# Nanobody designs against an Acidobacteriota DUF6916 domain-containing protein

Target, a DUF6916 domain-containing protein from an Acidobacteriota bacterium: MLDQLTIETFEPLVGTTFWLHTQDETGRRKIQLRLERAAKVMESEAAHLPRNPFSLYFLGPGSIYLEQKIYHLTQEDAFPEGLDIFLVPISKEANGYQYEAVFV

Starting nanobody, numbered sequentially along the chain: EVQLVESGGGLVQTGDSLRLSCAASGSTISNKTLAWFRQAPGKQRELVARVTKYGSTNYADFAKVRFTISRDTAKQTVYLQMSSLRPEDTAVYYCAVYSPRRVYWGQGTQVTVSS

Co-folded model of the target and the binder:
Amino acid sequence: MLDQLTIETFEPLVGTTFWLHTQDETGRRKIQLRLERAAKVMESEAAHLPRNPFSLYFLGPGSIYLEQKIYHLTQEDAFPEGLDIFLVPISKEANGYQYEAVFV
Amino acid sequence: EVQLVESGGGLVQTGDSLRLSCAASGSTISNKTLAWFRQAPGKQRELVARVTKYGSTNYADFAKVRFTISRDTAKQTVYLQMSSLRPEDTAVYYCAVYSPRRVYWGQGTQVTVSS
Repeated sequence: MLDQLTIETFEPLVGTTFWLHTQDETGRRKIQLRLERAAKVMESEAAHLPRNPFSLYFLGPGSIYLEQKIYHLTQEDAFPEGLDIFLVPISKEANGYQYEAVFV
Repeated sequence: EVQLVESGGGLVQTGDSLRLSCAASGSTISNKTLAWFRQAPGKQRELVARVTKYGSTNYADFAKVRFTISRDTAKQTVYLQMSSLRPEDTAVYYCAVYSPRRVYWGQGTQVTVSS
């Protein structure tokens, strides 16, 4: 379950590829995202949460904009069956779109 | 259920070489991604090198020229060959094995590089 995952699960996966599985007008698609960073969230209200909150930051291709939504992501080593993750676009860079996933 | 035991650390001088070993038991590592991480005092644990289950490697910038990750699946062992060691390489080095929803870690082995 997502509520049992901690930042320590993802830190060793920084720099690896996650595959986002979606469907568009042409059929099923796999979009490559790179996990760029895992970081702790500031602790203002965090003390009441069942785990310490953290964020994951993904870089996706500049040719595809992913709206704010829950997506199914796989990672071949740690999440071959996948996770459903809420992604929020946070910026456009020269080399692609950046997204944040917050785990609280 | 993988257990990992690192060895080969120690005190060495600038310019020396060391080979770290990580013996795995409990489960095969032949089809798994393996990595070495390190943690210096007061710093976050950082990737040194990773070898995927398909044989591709990824190195941190500081390691690209001087360090080599390899595996010997017959011996259930992953290695980190370190050369041209520098004082900034001083850290506890950890072996890691990636599994579904869990990364297994060894206890770490200390490497100390004196000037």

All structures and binding outcomes here are computed predictions, not experimental measurements.

## Round 1: K53G

K53G, in the binder's CDR2, reduced predicted binding sharply. K53 had rested against the target's E76 and hydrogen-bonded to its backbone, whereas the glycine variant could not be placed reliably. Glycine removes the side chain and its positive charge and loosens the backbone, any of which may have mattered beside this acidic target loop.

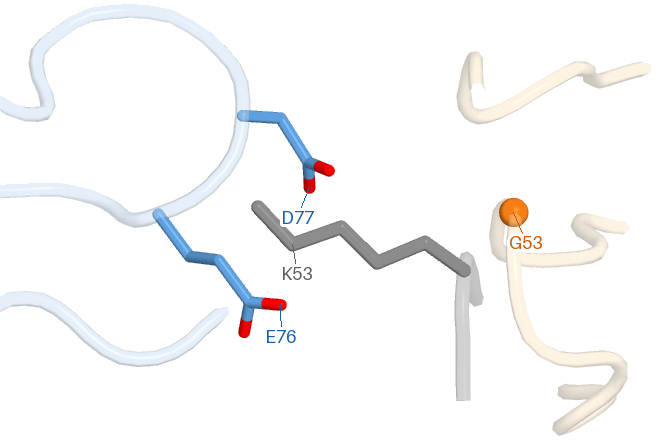
K53G near target E76 and D77, with the old side chain gray, the new one orange and target residues blue. Throughout, dashed lines are the polar contacts of just the one model drawn; a bond that most other predictions lack is treated as absent in the text.

## Round 2: R50L

With R50L, also in CDR2, the design ranked far lower than the parent. R50 had hydrogen-bonded to the backbone of target P12 and V14 while lying against T16. A leucine side chain cannot donate hydrogen bonds, which probably explains why no dependable binding arrangement emerged.

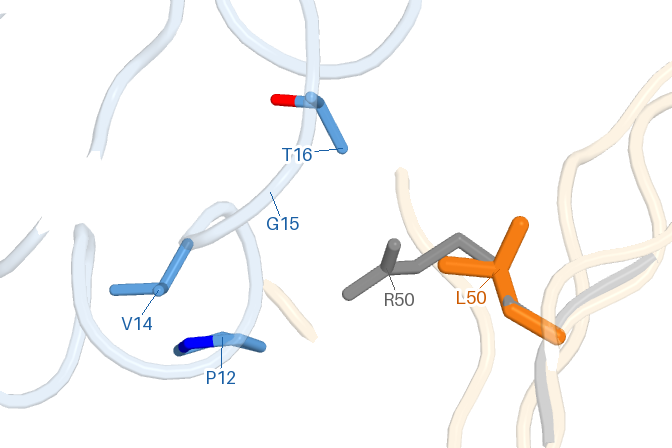
R50L, overlaid on the parent's pose, with target P12, V14, G15 and T16.

## Round 3: R50V

R50V likewise ranked much worse. Valine is shorter still and equally unable to replace arginine's bonds to the target backbone, and the complex was again uncertain. Both results suggested that this site needs reach and polar groups that an aliphatic side chain cannot supply.

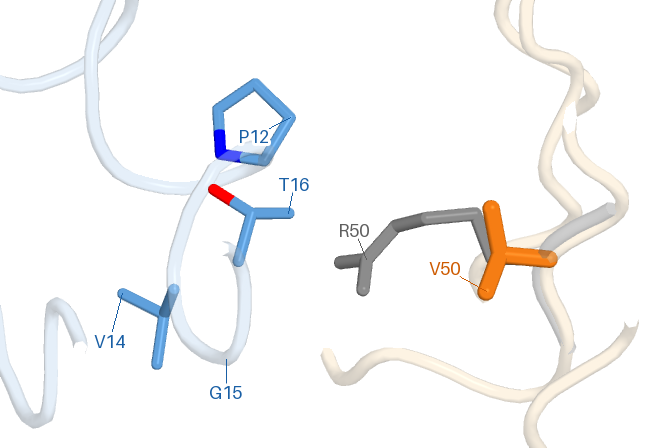
R50V, superimposed on the parent's pose, beside target P12, V14, G15 and T16.

## Round 4: R101W

R101W, in CDR3, improved predicted binding. R101 had contacted target F79 and formed a backbone-to-backbone hydrogen bond with A78. Tryptophan kept both interactions and also reached the target's M1 and L5. Its broad ring likely suited this hydrophobic patch better than a charged side chain did. This design became the parent.

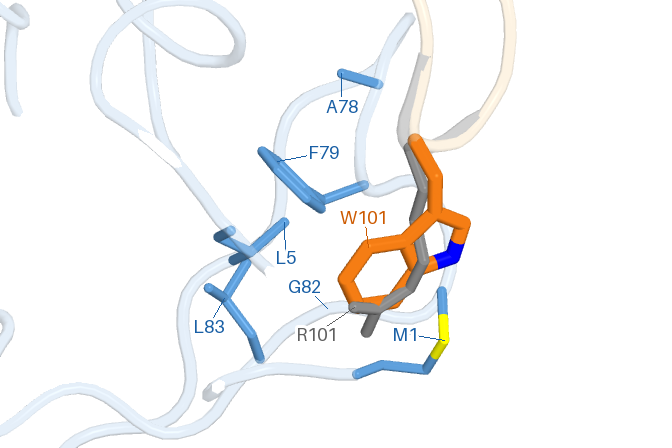
R101W among target M1, L5, A78, F79, G82 and L83.

## Round 5: N58E/S99A

N58E/S99A left predicted binding essentially unchanged. In CDR2, N58 had no consistent contact, and glutamate only grazed target G15. In CDR3, alanine skimmed target D77 and A78 just as serine had, so the serine hydroxyl appeared dispensable. Neither edit was kept.

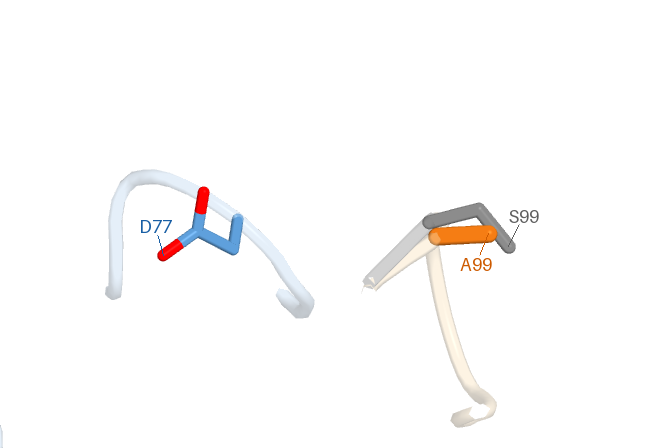
S99A next to target D77.

## Round 6: T52V/K53L

Predicted affinity was much lower with T52V/K53L, and the binder's placement became uncertain. In the parent's CDR2, T52 only brushed target E76, while K53 bonded to its backbone. Losing lysine's amino group was the likelier cause, consistent with round 1, though a contribution from T52V could not be excluded.

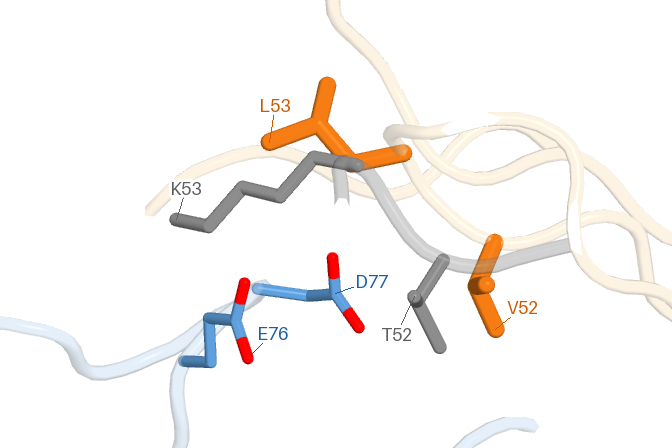
T52V and K53L near target E76 and D77.

## Round 7: S99K/W101P

The CDR3 pair S99K/W101P ranked far below the parent. S99 had been marginal to the interface, but W101 had covered target M1, L5 and F79 and bonded to A78 through its backbone. Proline removed the large ring and constrained the loop, while lysine added bulk and charge. No reliable complex resulted, and this round could not separate the two effects.

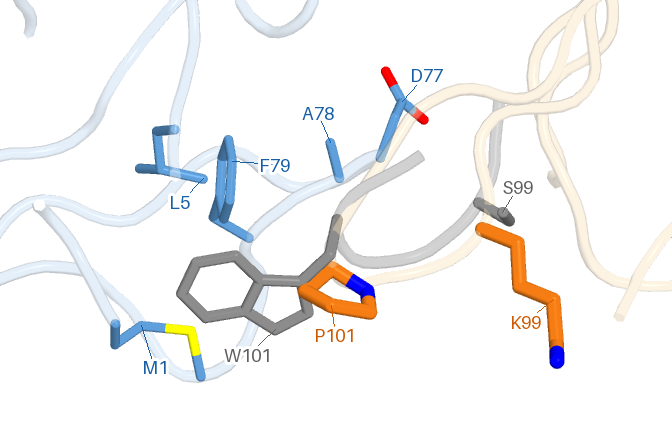
S99K and W101P with target M1, L5, D77, A78 and F79.

## Round 8: W101P

W101P alone also greatly reduced predicted binding. It was therefore enough to unsettle the complex without S99K, whose own effect remained unknown. Since arginine had been tolerated here, losing the aromatic ring was probably not the whole explanation. Proline lacks a backbone NH and restricts backbone angles, so it may have disrupted the pairing with target A78.

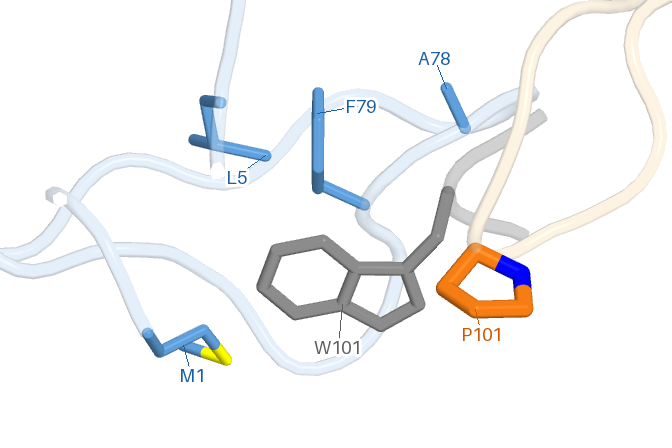
W101P beside target M1, L5, A78 and F79.

## Round 9: K53R

K53R ranked about level with the parent. Arginine preserved the hydrogen bond to the target's E76 backbone and gained a salt bridge with D77, but no longer lay as closely against E76. The exchange brought no net benefit and was not adopted. Either long, basic side chain seemed to suit this acidic loop.

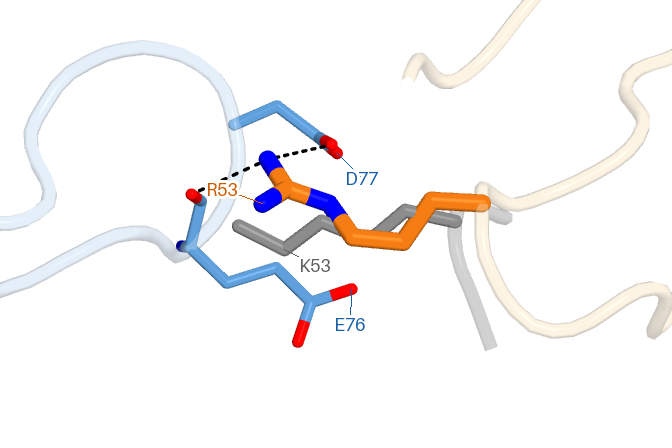
K53R alongside target E76 and D77.

## Round 10: Y54F/Y98N

The design carrying Y54F/Y98N ranked much lower. Y54, in CDR2, had only glanced off target E76. Y98, in CDR3, had nestled against target P12, L13 and D77 and hydrogen-bonded to the P12 backbone. Asparagine lacks tyrosine's reach and flat surface, making Y98N the stronger suspect for the poorly defined complex, although it was not tested alone.

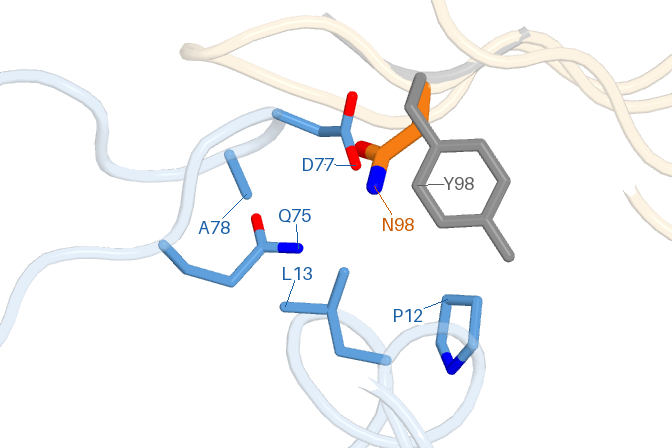
Y98N, laid over the parent's pose, with target P12, L13, Q75, D77 and A78.

## Round 11: Y98R/S99P

Y98R/S99P lowered predicted affinity steeply and left no trustworthy binding geometry. Arginine can donate hydrogen bonds but may fit poorly where the tyrosine ring met target P12 and L13. Proline at binder position 99 could also have distorted CDR3, even though serine there made little contact. Either edit might have been responsible.

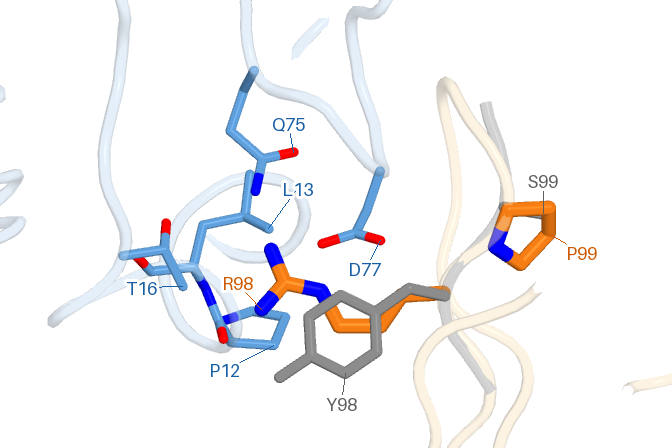
Y98R and S99P, overlaid on the parent's pose, with target P12, L13, T16, Q75 and D77.

## Round 12: T33Y/R50K

T33Y/R50K ranked far worse than the parent. T33, in CDR1, had sat against target D77 and hydrogen-bonded to it, and tyrosine may have been too bulky there. Lysine kept the charge at binder position 50 but lacked arginine's forked head, which could bridge the backbone of target P12 and V14. The variant's orientation was unresolved, and neither edit could be blamed individually.

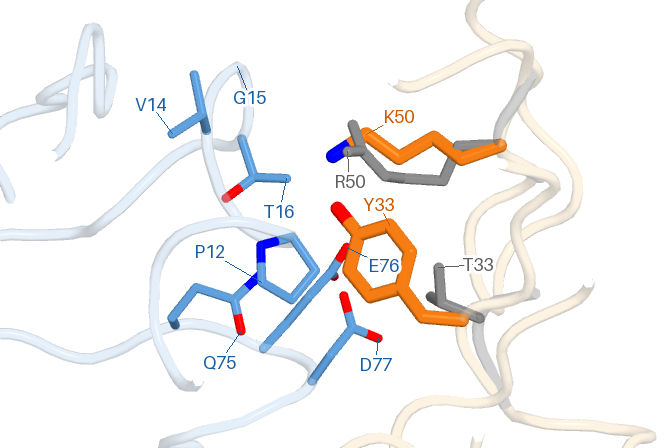
T33Y and R50K, superimposed on the parent's pose, with target P12, V14, G15, T16, Q75, E76 and D77.

## Round 13: Y54S/R102E

Predicted affinity was higher with Y54S/R102E. Serine in CDR2 gave up tyrosine's faint contact with target E76, and CDR3 position 102 had no lasting target contact as either arginine or glutamate. The contacts therefore did not explain the gain, and neither edit could be credited alone. Both were carried into the new parent.

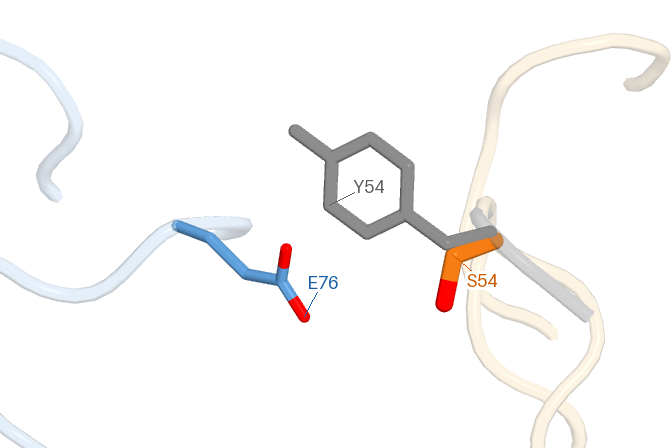
Y54S near target E76.

## Round 14: Y98W/P100K

With Y98W/P100K in CDR3, predicted binding was heavily reduced. Tryptophan remained aromatic but was larger and lacked the hydroxyl that presumably bonded to the target's P12 backbone. Lysine replaced the rigid P100, which had leaned on target P80, with a flexible, charged residue. Either change could account for the failure to settle into a clear complex.

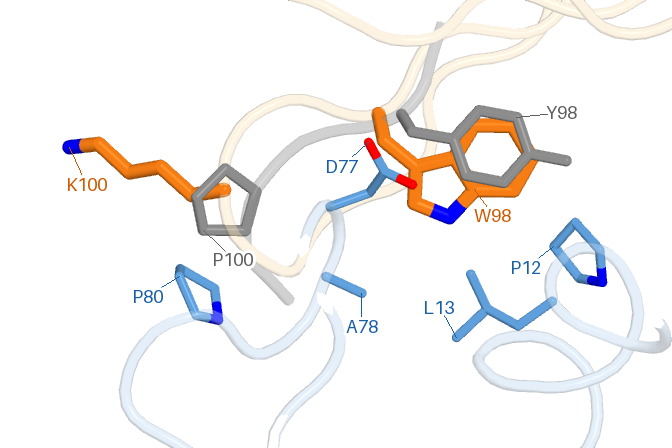
Y98W and P100K, laid over the parent's pose, with target P12, L13, D77, A78 and P80.

## Round 15: N58E

N58E on its own made no appreciable difference to predicted binding. As in round 5, glutamate just reached target G15, where asparagine had made no stable contact. Glycine offers no side chain for a carboxylate to pair with, which may explain the neutral result. The parent was retained.

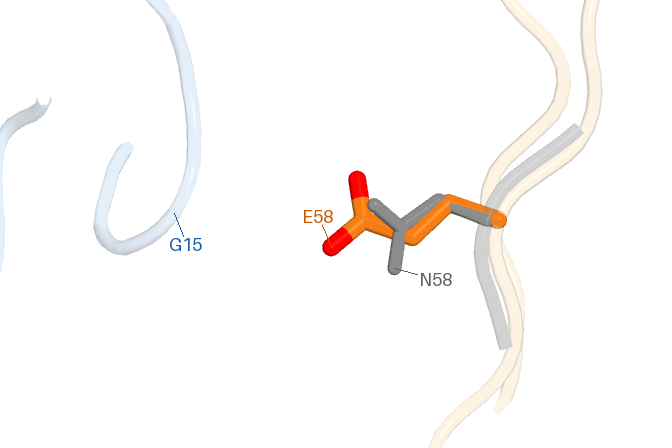
N58E beside target G15.

## Round 16: S99Y/V103T

S99Y/V103T, both in CDR3, ranked higher than the parent. Despite its size, Y99 only skirted target D77 and A78, as serine had. Threonine, similar to valine in shape but more polar, kept the contact with target P12. These unchanged contacts offered no explanation for the improvement, and the edits were not separated. Both were kept.

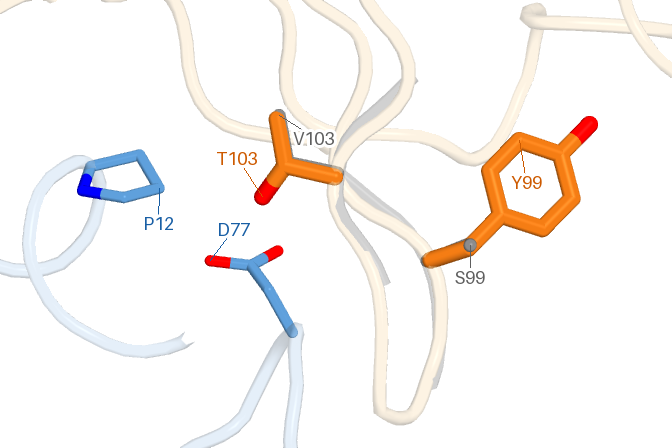
S99Y and V103T with target P12 and D77.

## The final design

The best design combined Y54S/S99Y/R101W/R102E/V103T and ranked far above the starting nanobody. Its interface was confidently predicted, with W101 now also contacting target L83.

Final sequence: EVQLVESGGGLVQTGDSLRLSCAASGSTISNKTLAWFRQAPGKQRELVARVTKSGSTNYADFAKVRFTISRDTAKQTVYLQMSSLRPEDTAVYYCAVYYPWETYWGQGTQVTVSS

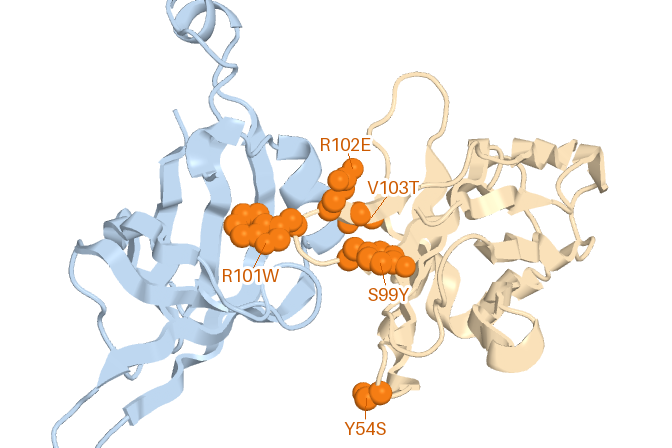
The final complex, with the target pale blue, the binder pale orange and side chains that differ from the start as orange spheres.

## What the target wants from a binder

The predictions favored a large aromatic residue at binder position 101, covering target M1, L5, F79 and L83 while preserving the backbone bond to A78. R101W was the only gain traced to a single edit.

Around target P12, they favored R50 for bonding to exposed backbone and Y98 for combining a ring with a hydrogen bond. Every variant replacing either ranked far worse, though Y98 was only changed alongside other residues. Binder position 103 accepted valine or threonine against P12, which also met the untested framework residues F37 and W105.

At the target's acidic E76 and D77, the predictions favored lysine or arginine at binder position 53. The small, polar T33 against target D77 and the rigid P100 against target P80 looked worth keeping, on evidence from paired edits only.

Binder positions 54, 58, 99 and 102 made little or no contact and offered room for variation, with S54/E102 and Y99/T103 favored as pairs. The clearest things to avoid were aliphatic residues at 50, glycine at 53 and proline at 101. Leucine at 53 and proline at 99 were also suspect, though neither was tested alone.